Client: The target is a DNA methyltransferase: MQSFTERVVAIIQQIPPGHVMTYGQVAAEAGNPRGARQVVRVLHSMSKKYDLPWHRIINAQGGISTPENAEEKGNAQRQRLTSEGVQFDDKGRIPLEIYRWHPPL

The starting nanobody is: EVKLVESGGGLVQPGGSLRLSCAASGFTFSDYWMGWYRQTPGKQRDLVADIFDTGTKNYGDSVKGRFTISRDNTKNTVYLQMNSLKPEDTAVYYCAREQFGGPYTNEYWGQGTQVTVSS

Predicted structure:
Amino acid sequence: MQSFTERVVAIIQQIPPGHVMTYGQVAAEAGNPRGARQVVRVLHSMSKKYDLPWHRIINAQGGISTPENAEEKGNAQRQRLTSEGVQFDDKGRIPLEIYRWHPPL
Amino acid sequence: EVKLVESGGGLVQPGGSLRLSCAASGFTFSDYWMGWYRQTPGKQRDLVADIFDTGTKNYGDSVKGRFTISRDNTKNTVYLQMNSLKPEDTAVYYCAREQFGGPYTNEYWGQGTQVTVSS
Repeated sequence: MQSFTERVVAIIQQIPPGHVMTYGQVAAEAGNPRGARQVVRVLHSMSKKYDLPWHRIINAQGGISTPENAEEKGNAQRQRLTSEGVQFDDKGRIPLEIYRWHPPL
Repeated sequence: EVKLVESGGGLVQPGGSLRLSCAASGFTFSDYWMGWYRQTPGKQRDLVADIFDTGTKNYGDSVKGRFTISRDNTKNTVYLQMNSLKPEDTAVYYCAREQFGGPYTNEYWGQGTQVTVSS
């Protein structure tokens, strides 16, 4: 039986370019609807090892971490999503009704 | 500039209560996960509680049922209500803005507020 971590990695690897999932959505698909914080820990520890498309994971508001005079990470996430065709709305958020990925069963 | 200012710490007897506040500025508060962490000398900071942009709350095992995290997005403030305090709760408590960009941590920290629980 796959661990929660293994399931999270597998789910994230399947997100196609130009699509996103929320932390809570990944956690629920991996079998623990309350595991959004564990998804964050998996991304922290596993993203480089498995070359995960971590930029495709966003919060429930459709937002990314983008401090105005901030770390390149926030800017890199927006740039990666934009290069994949994701358009941010007037409030700087990603419309989930358009871009949310629904993994096949 | 992201700024987090904790307040409400102090000396309290076992069984007592304190309410910590964290005033936030320099970012869109409602978009971020906010948390409280604590640290004793010589140890790493431990998660006490956090609250998601959705309002979902998580607690460390040692504080479940005694502590309550909440947020007021109109005041850009996160709170920690601490009840039934024990000497083991003695620590510096830090407010954090939690943002995780894959392999990178985006936690921003306040300066901390001391909580001391002793007879």

How does it sit on the target?

Consultant: All structures and outcomes here are computed, and none is confirmed by experiment. Numbering is sequential along each chain, with no antibody scheme.

In the binder's CDR1 loop, D31 forms a salt bridge with target R93, and W33 lies against target Y23, A36 and V40. In CDR2, D53 hydrogen-bonds to the target backbone at A60 and Q61. Binder Y37, D50, F52 and E98 surround the target's helical R37. CDR3 places F100 on target V40, and residues 102 to 105 along target H44, S47, K48 and W54.

Client: Would you expect E107Y to loosen this binder's hold?

Consultant: No, it is predicted to tighten it. Neither residue at this CDR3 position touches the target steadily, so direct contacts don't explain the gain. Elsewhere, binder F100 picks up packing against target R37 as binder D50 loses it. This mutant becomes the parent, the design that further replacements build on.

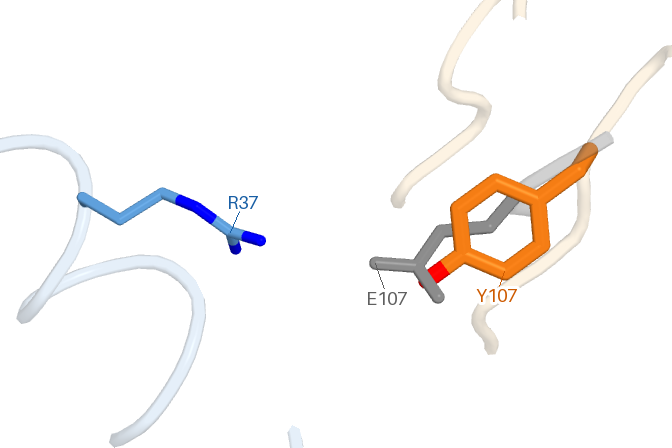
E107Y near target R37, with the old side chain gray, the new one orange and target residues blue. Each close-up shows one of several predicted models, with close polar atoms joined by dashes; the description keeps to bonds found in a majority of the models.

Client: Does F52T disrupt association with the target?

Consultant: No, modelled association is promoted. In CDR2, phenylalanine rests on target A36 and R37, whereas threonine only grazes A36. Binder W33 gains packing against both, suggesting that the smaller neighbor lets it settle. T52 joins Y107 in the parent.

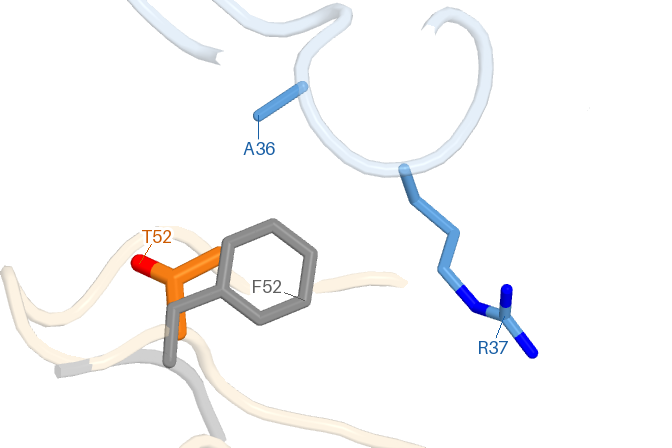
F52T beside target A36 and R37.

Client: What are W33M and Y107H together likely to do to binding?

Consultant: Likely diminish it greatly, by prediction. W33 covers target Y23, A36, R37 and V40, while Y107 merely brushes R37. The mutant has no reliable pose. Losing the broad ring is a plausible cause, but the two replacements can't be separated.

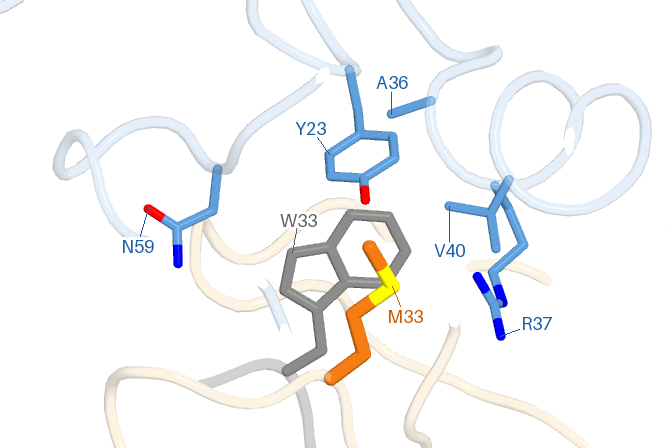
W33M among target Y23, A36, R37, V40 and N59.

Client: Which direction does binding move with D53G?

Consultant: Sharply downward, in the prediction. D53 fits against target N59 and Q61 and hydrogen-bonds to that loop's backbone. Glycine has no side chain to do this, which may be why the mutant can't be placed with confidence.

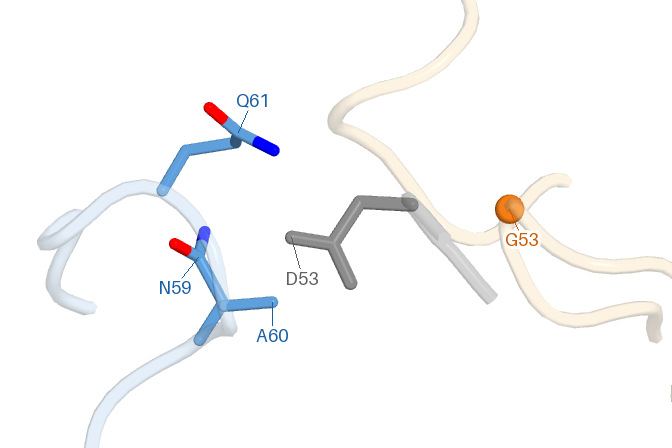
D53G beside target N59, A60 and Q61.

Client: Would you expect T56I with N58F to loosen the hold?

Consultant: Yes, the computed hold loosens. In CDR2, T56 leans on target R34, which isoleucine hardly reaches. Position 58 still meets target R37, but binder F100 no longer does. Hydrophobic groups may suit these arginines less than polar ones, though neither replacement can be blamed alone.

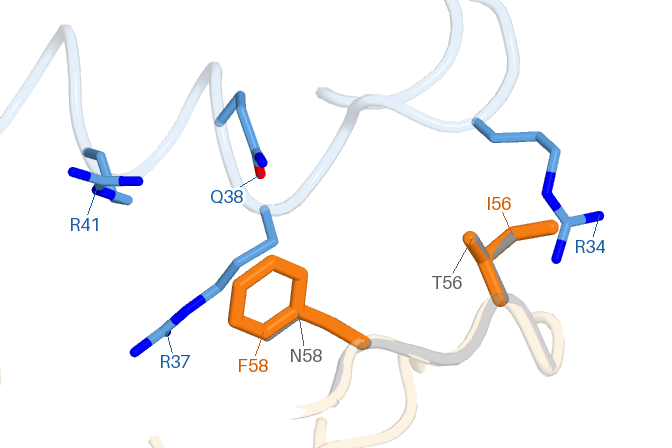
T56I and N58F with target R34, R37, Q38 and R41.

Client: Does D50Y with F100P disrupt association?

Consultant: Yes, severe disruption is predicted, with no dependable pose. In the parent, D50 pairs with the charge of target R37, while F100 covers target R37 and V40 and bonds through its backbone to target S65. Tyrosine removes the charge, and proline removes both the aromatic ring and the backbone NH. Either could matter.

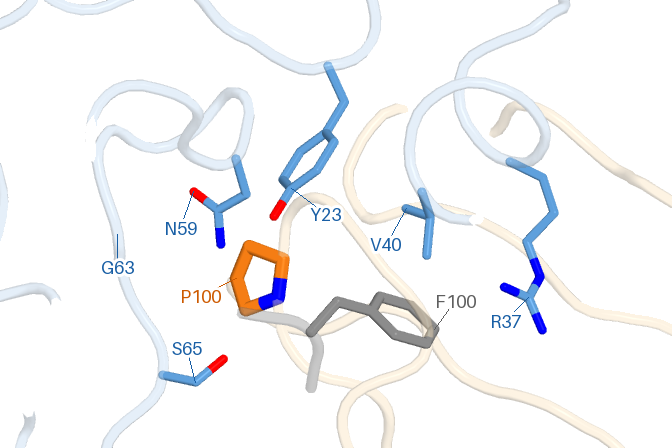
F100P laid onto the parent's pose, near target Y23, R37, V40 and S65.

Client: What are D31S and D53S likely to do to binding?

Consultant: They are expected to diminish it greatly. D31 pairs with target R93, and D53 grips the target loop from N59 to Q61. Serines are shorter and uncharged, so they probably replace these contacts poorly. The mutant's placement is uncertain, as is each replacement's share of the loss.

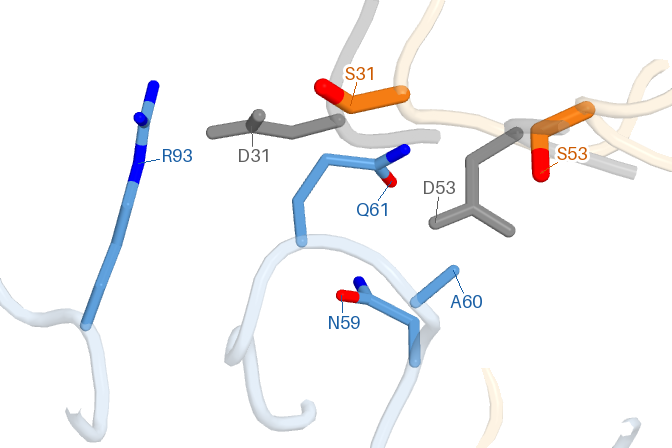
D31S and D53S with target N59, A60, Q61 and R93.

Client: Which direction does binding move with P103G?

Consultant: Far downward, as modelled. P103 in CDR3 nestles against target K48 and W54, and no trustworthy pose emerges with glycine. Proline provides both a nonpolar surface and a stiff backbone, and the loop may need both.

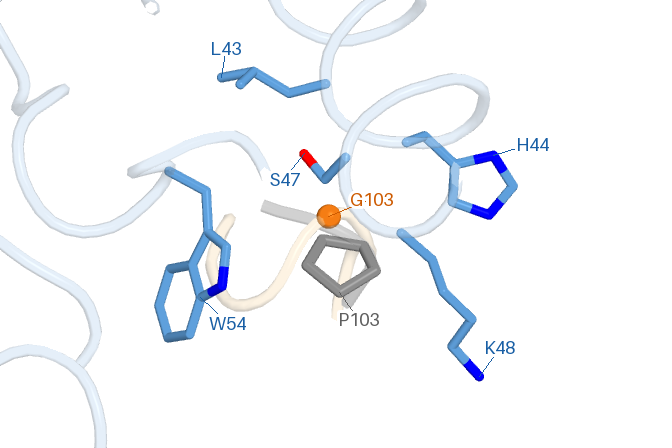
P103G near target H44, S47, K48 and W54.

Client: Would you expect P103S to loosen the hold?

Consultant: Yes, the predicted hold is much looser. Serine gives up proline's packing and only skims target L43, H44 and S47. Binder G102 also loses its backbone hydrogen bond to H44, suggesting that proline positions its neighbor. New bonds from binder Y37 and E98 to target R37 don't compensate.

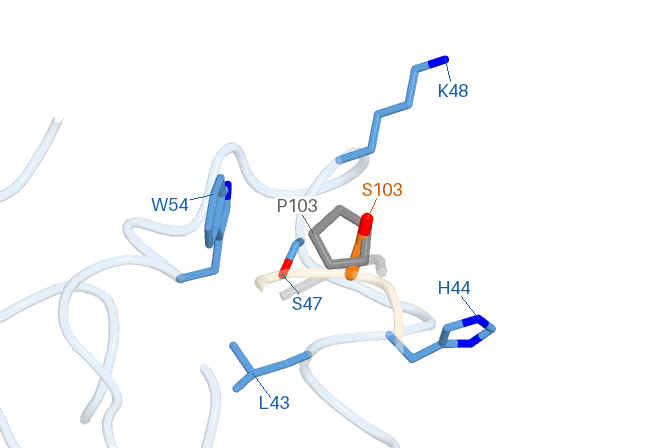
P103S with target L43, H44, S47, K48 and W54.

Client: Does N58V with P103T disrupt association?

Consultant: Yes, computed association is badly disrupted. The parent's N58 touches target R37 and its P103 touches target K48 and W54, but the mutant's contacts are too uncertain to read. The result fits the other proline replacements, although valine may contribute.

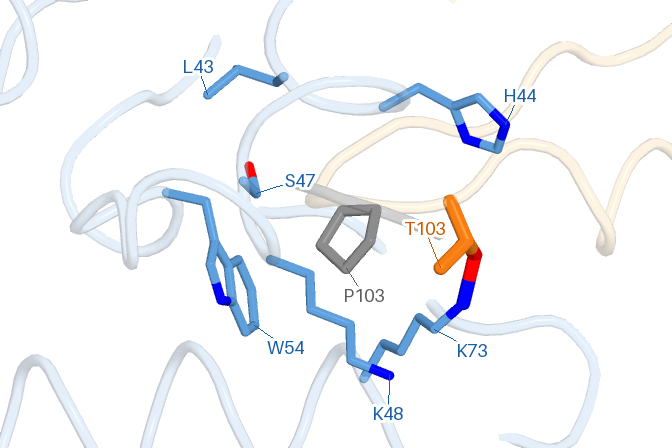
P103T near target H44, S47, K48 and W54.

Client: What's D53Y likely to do to binding?

Consultant: Likely diminish it a great deal, and the prediction gives no settled pose. Aspartate's compact carboxylate suits the backbone of target A60 and Q61. A bulky, neutral tyrosine probably can't reproduce that geometry, despite its hydroxyl.

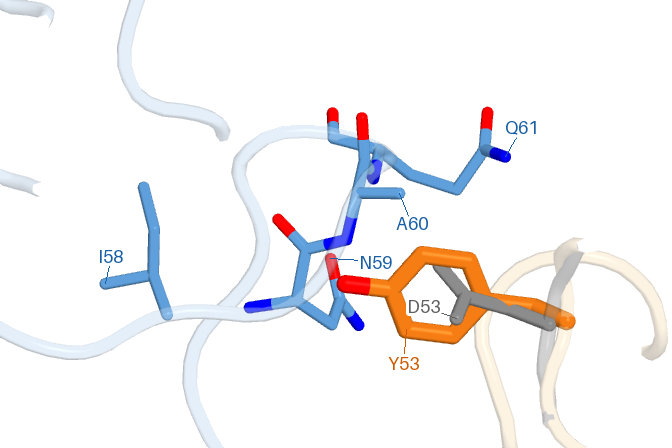
D53Y laid onto the parent's pose, beside target I58, N59, A60 and Q61.

Client: Which direction does binding move with D50S?

Consultant: Predicted binding moves downward. Serine still touches target R37, but a hydrogen bond replaces the salt bridge. Binder Y37, L47 and E98 gain contacts with that arginine, while binder F100 loses its contacts with it and with target S65. A negative charge seems most useful at position 50 itself.

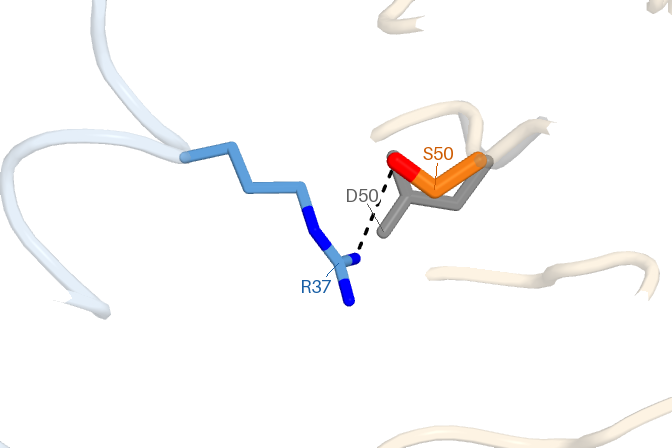
D50S beside target R37.

Client: Would you expect G102Y to loosen the hold?

Consultant: Yes, the modelled hold loosens greatly. G102 bonds backbone to backbone with target H44. Tyrosine instead lies against target L43, H44, S47 and W54 and bonds through its backbone to target Y23. The pose shifts, and binder D31 loses target N59 and R93. Making room for the ring apparently costs contacts elsewhere.

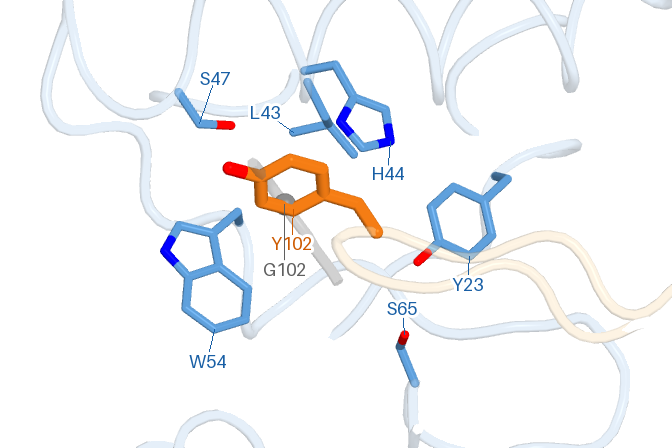
G102Y among target Y23, L43, H44, S47 and W54.

Client: Does F100V disrupt association?

Consultant: Yes, heavily, according to the prediction. Valine keeps target V40 and adds Y23, but loses R37 and the backbone bond to S65. Further along CDR3, G102 loses its bond to target H44, and P103 leaves target K48. The larger ring may help seat the whole loop.

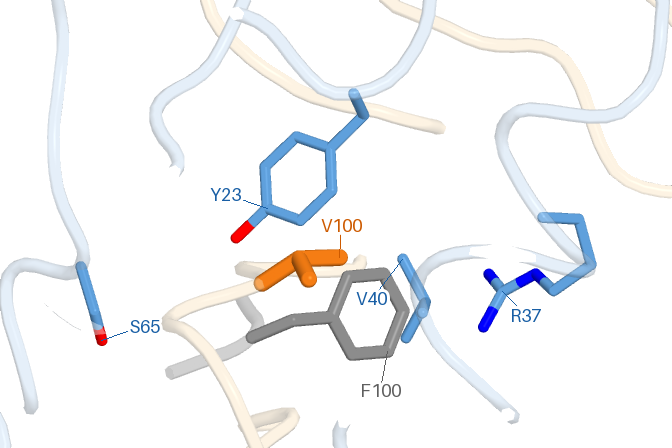
F100V with target Y23, R37, V40 and S65.

Client: What's W33F likely to do to binding?

Consultant: Likely nothing, as predicted binding is about the same. Phenylalanine retains target R37 and V40 but loses Y23 and A36. Binder F100 takes up Y23 and binder D50 gains a salt bridge to target R41, while binder D53 loses part of its grip. A smaller aromatic ring seems adequate, but the parent keeps W33.

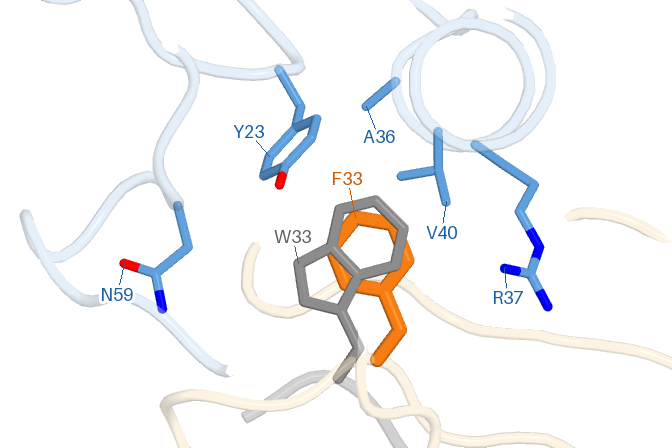
W33F among target Y23, A36, R37, V40 and N59.

Client: Which direction does binding move with Q99S and G101S?

Consultant: Upward, in the prediction. S99 keeps glutamine's packing against target S65 and adds a hydrogen bond to it. G101 scarcely touches target W54, whereas S101 hydrogen-bonds to target Q77. Binder N106 also gains a bond to S65 as F100 loses its own. Small hydroxyl groups appear to suit this polar patch, though neither replacement earns the credit alone. Both enter the parent.

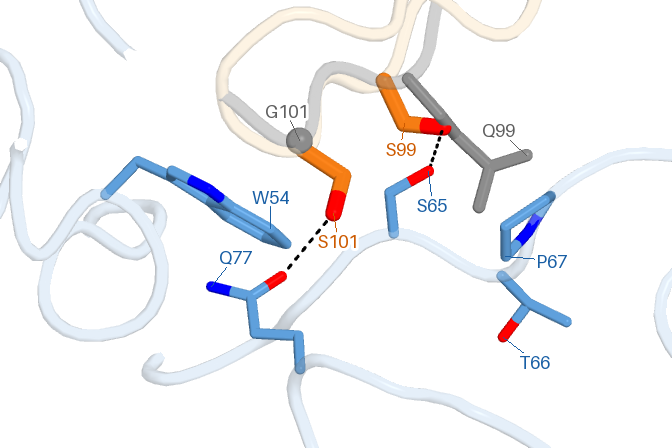
Q99S and G101S with target W54, S65, T66, P67 and Q77.

Client: Would you expect D53G to loosen this new parent's hold?

Consultant: Yes, it is again predicted to loosen greatly. Glycine leaves only a faint touch on target Q61, without aspartate's hydrogen bonds. Binder S99 and S101 also lose their bonds to target S65 and Q77, so the CDR3 contacts seem to depend on the CDR2 anchor.

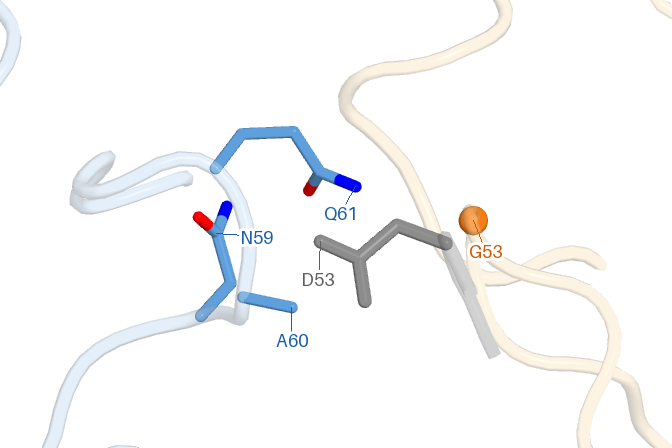
D53G beside target N59, A60 and Q61.

Client: Does S101Y with P103G disrupt association?

Consultant: Yes, modelled association is strongly disrupted. Y101 trades the bond to target Q77 for contact with target P67 and a bond to the backbone of target A76. G103 keeps a backbone bond to target H44 but loses proline's packing against S47, K48 and W54. That echoes P103G alone, though tyrosine's own effect is unknown.

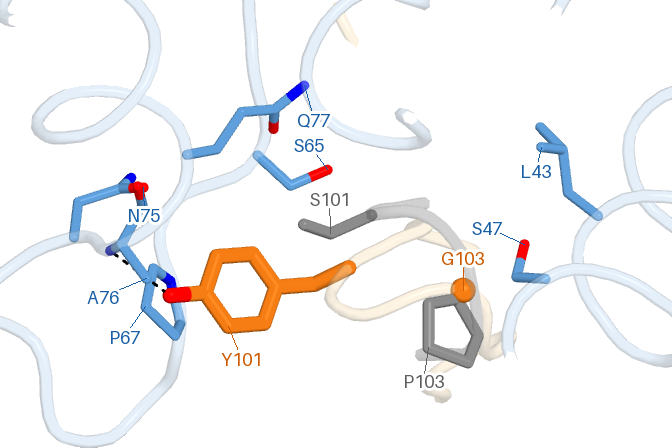
S101Y and P103G near target S47, P67, A76 and Q77.

Client: Which design comes out best overall?

Consultant: The one carrying F52T, Q99S, G101S and E107Y, which has a confidently modelled interface and is predicted to bind far better than the start: EVKLVESGGGLVQPGGSLRLSCAASGFTFSDYWMGWYRQTPGKQRDLVADITDTGTKNYGDSVKGRFTISRDNTKNTVYLQMNSLKPEDTAVYYCARESFSGPYTNYYWGQGTQVTVSS

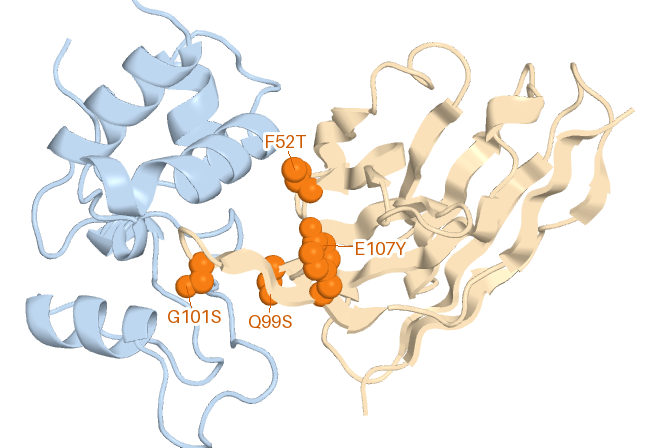
The final complex, with the target pale blue, the binder pale orange and side chains that differ from the start as orange spheres.

Client: What does this target want from a binder?

Consultant: The predictions favor an aspartate at binder position 53 for the backbone of target A60 and Q61, and another at 50 for target R37. Binder D31 pairs with target R93, though its separate value is untested. They favor aromatic rings over target R37 and V40: tryptophan or phenylalanine at binder position 33, and phenylalanine at 100. Binder G102 and P103 fit the helical surface around target H44, K48 and W54.

Around these anchors, the predictions prefer small polar residues, with threonine at binder position 52 and serines together at 99 and 101. Tyrosine also does better than glutamate at 107, without a steady contact. They argue against replacing the binder's D53 or P103, neutralizing D50, shrinking F100, adding bulk at 102, or making 56 and 58 hydrophobic together.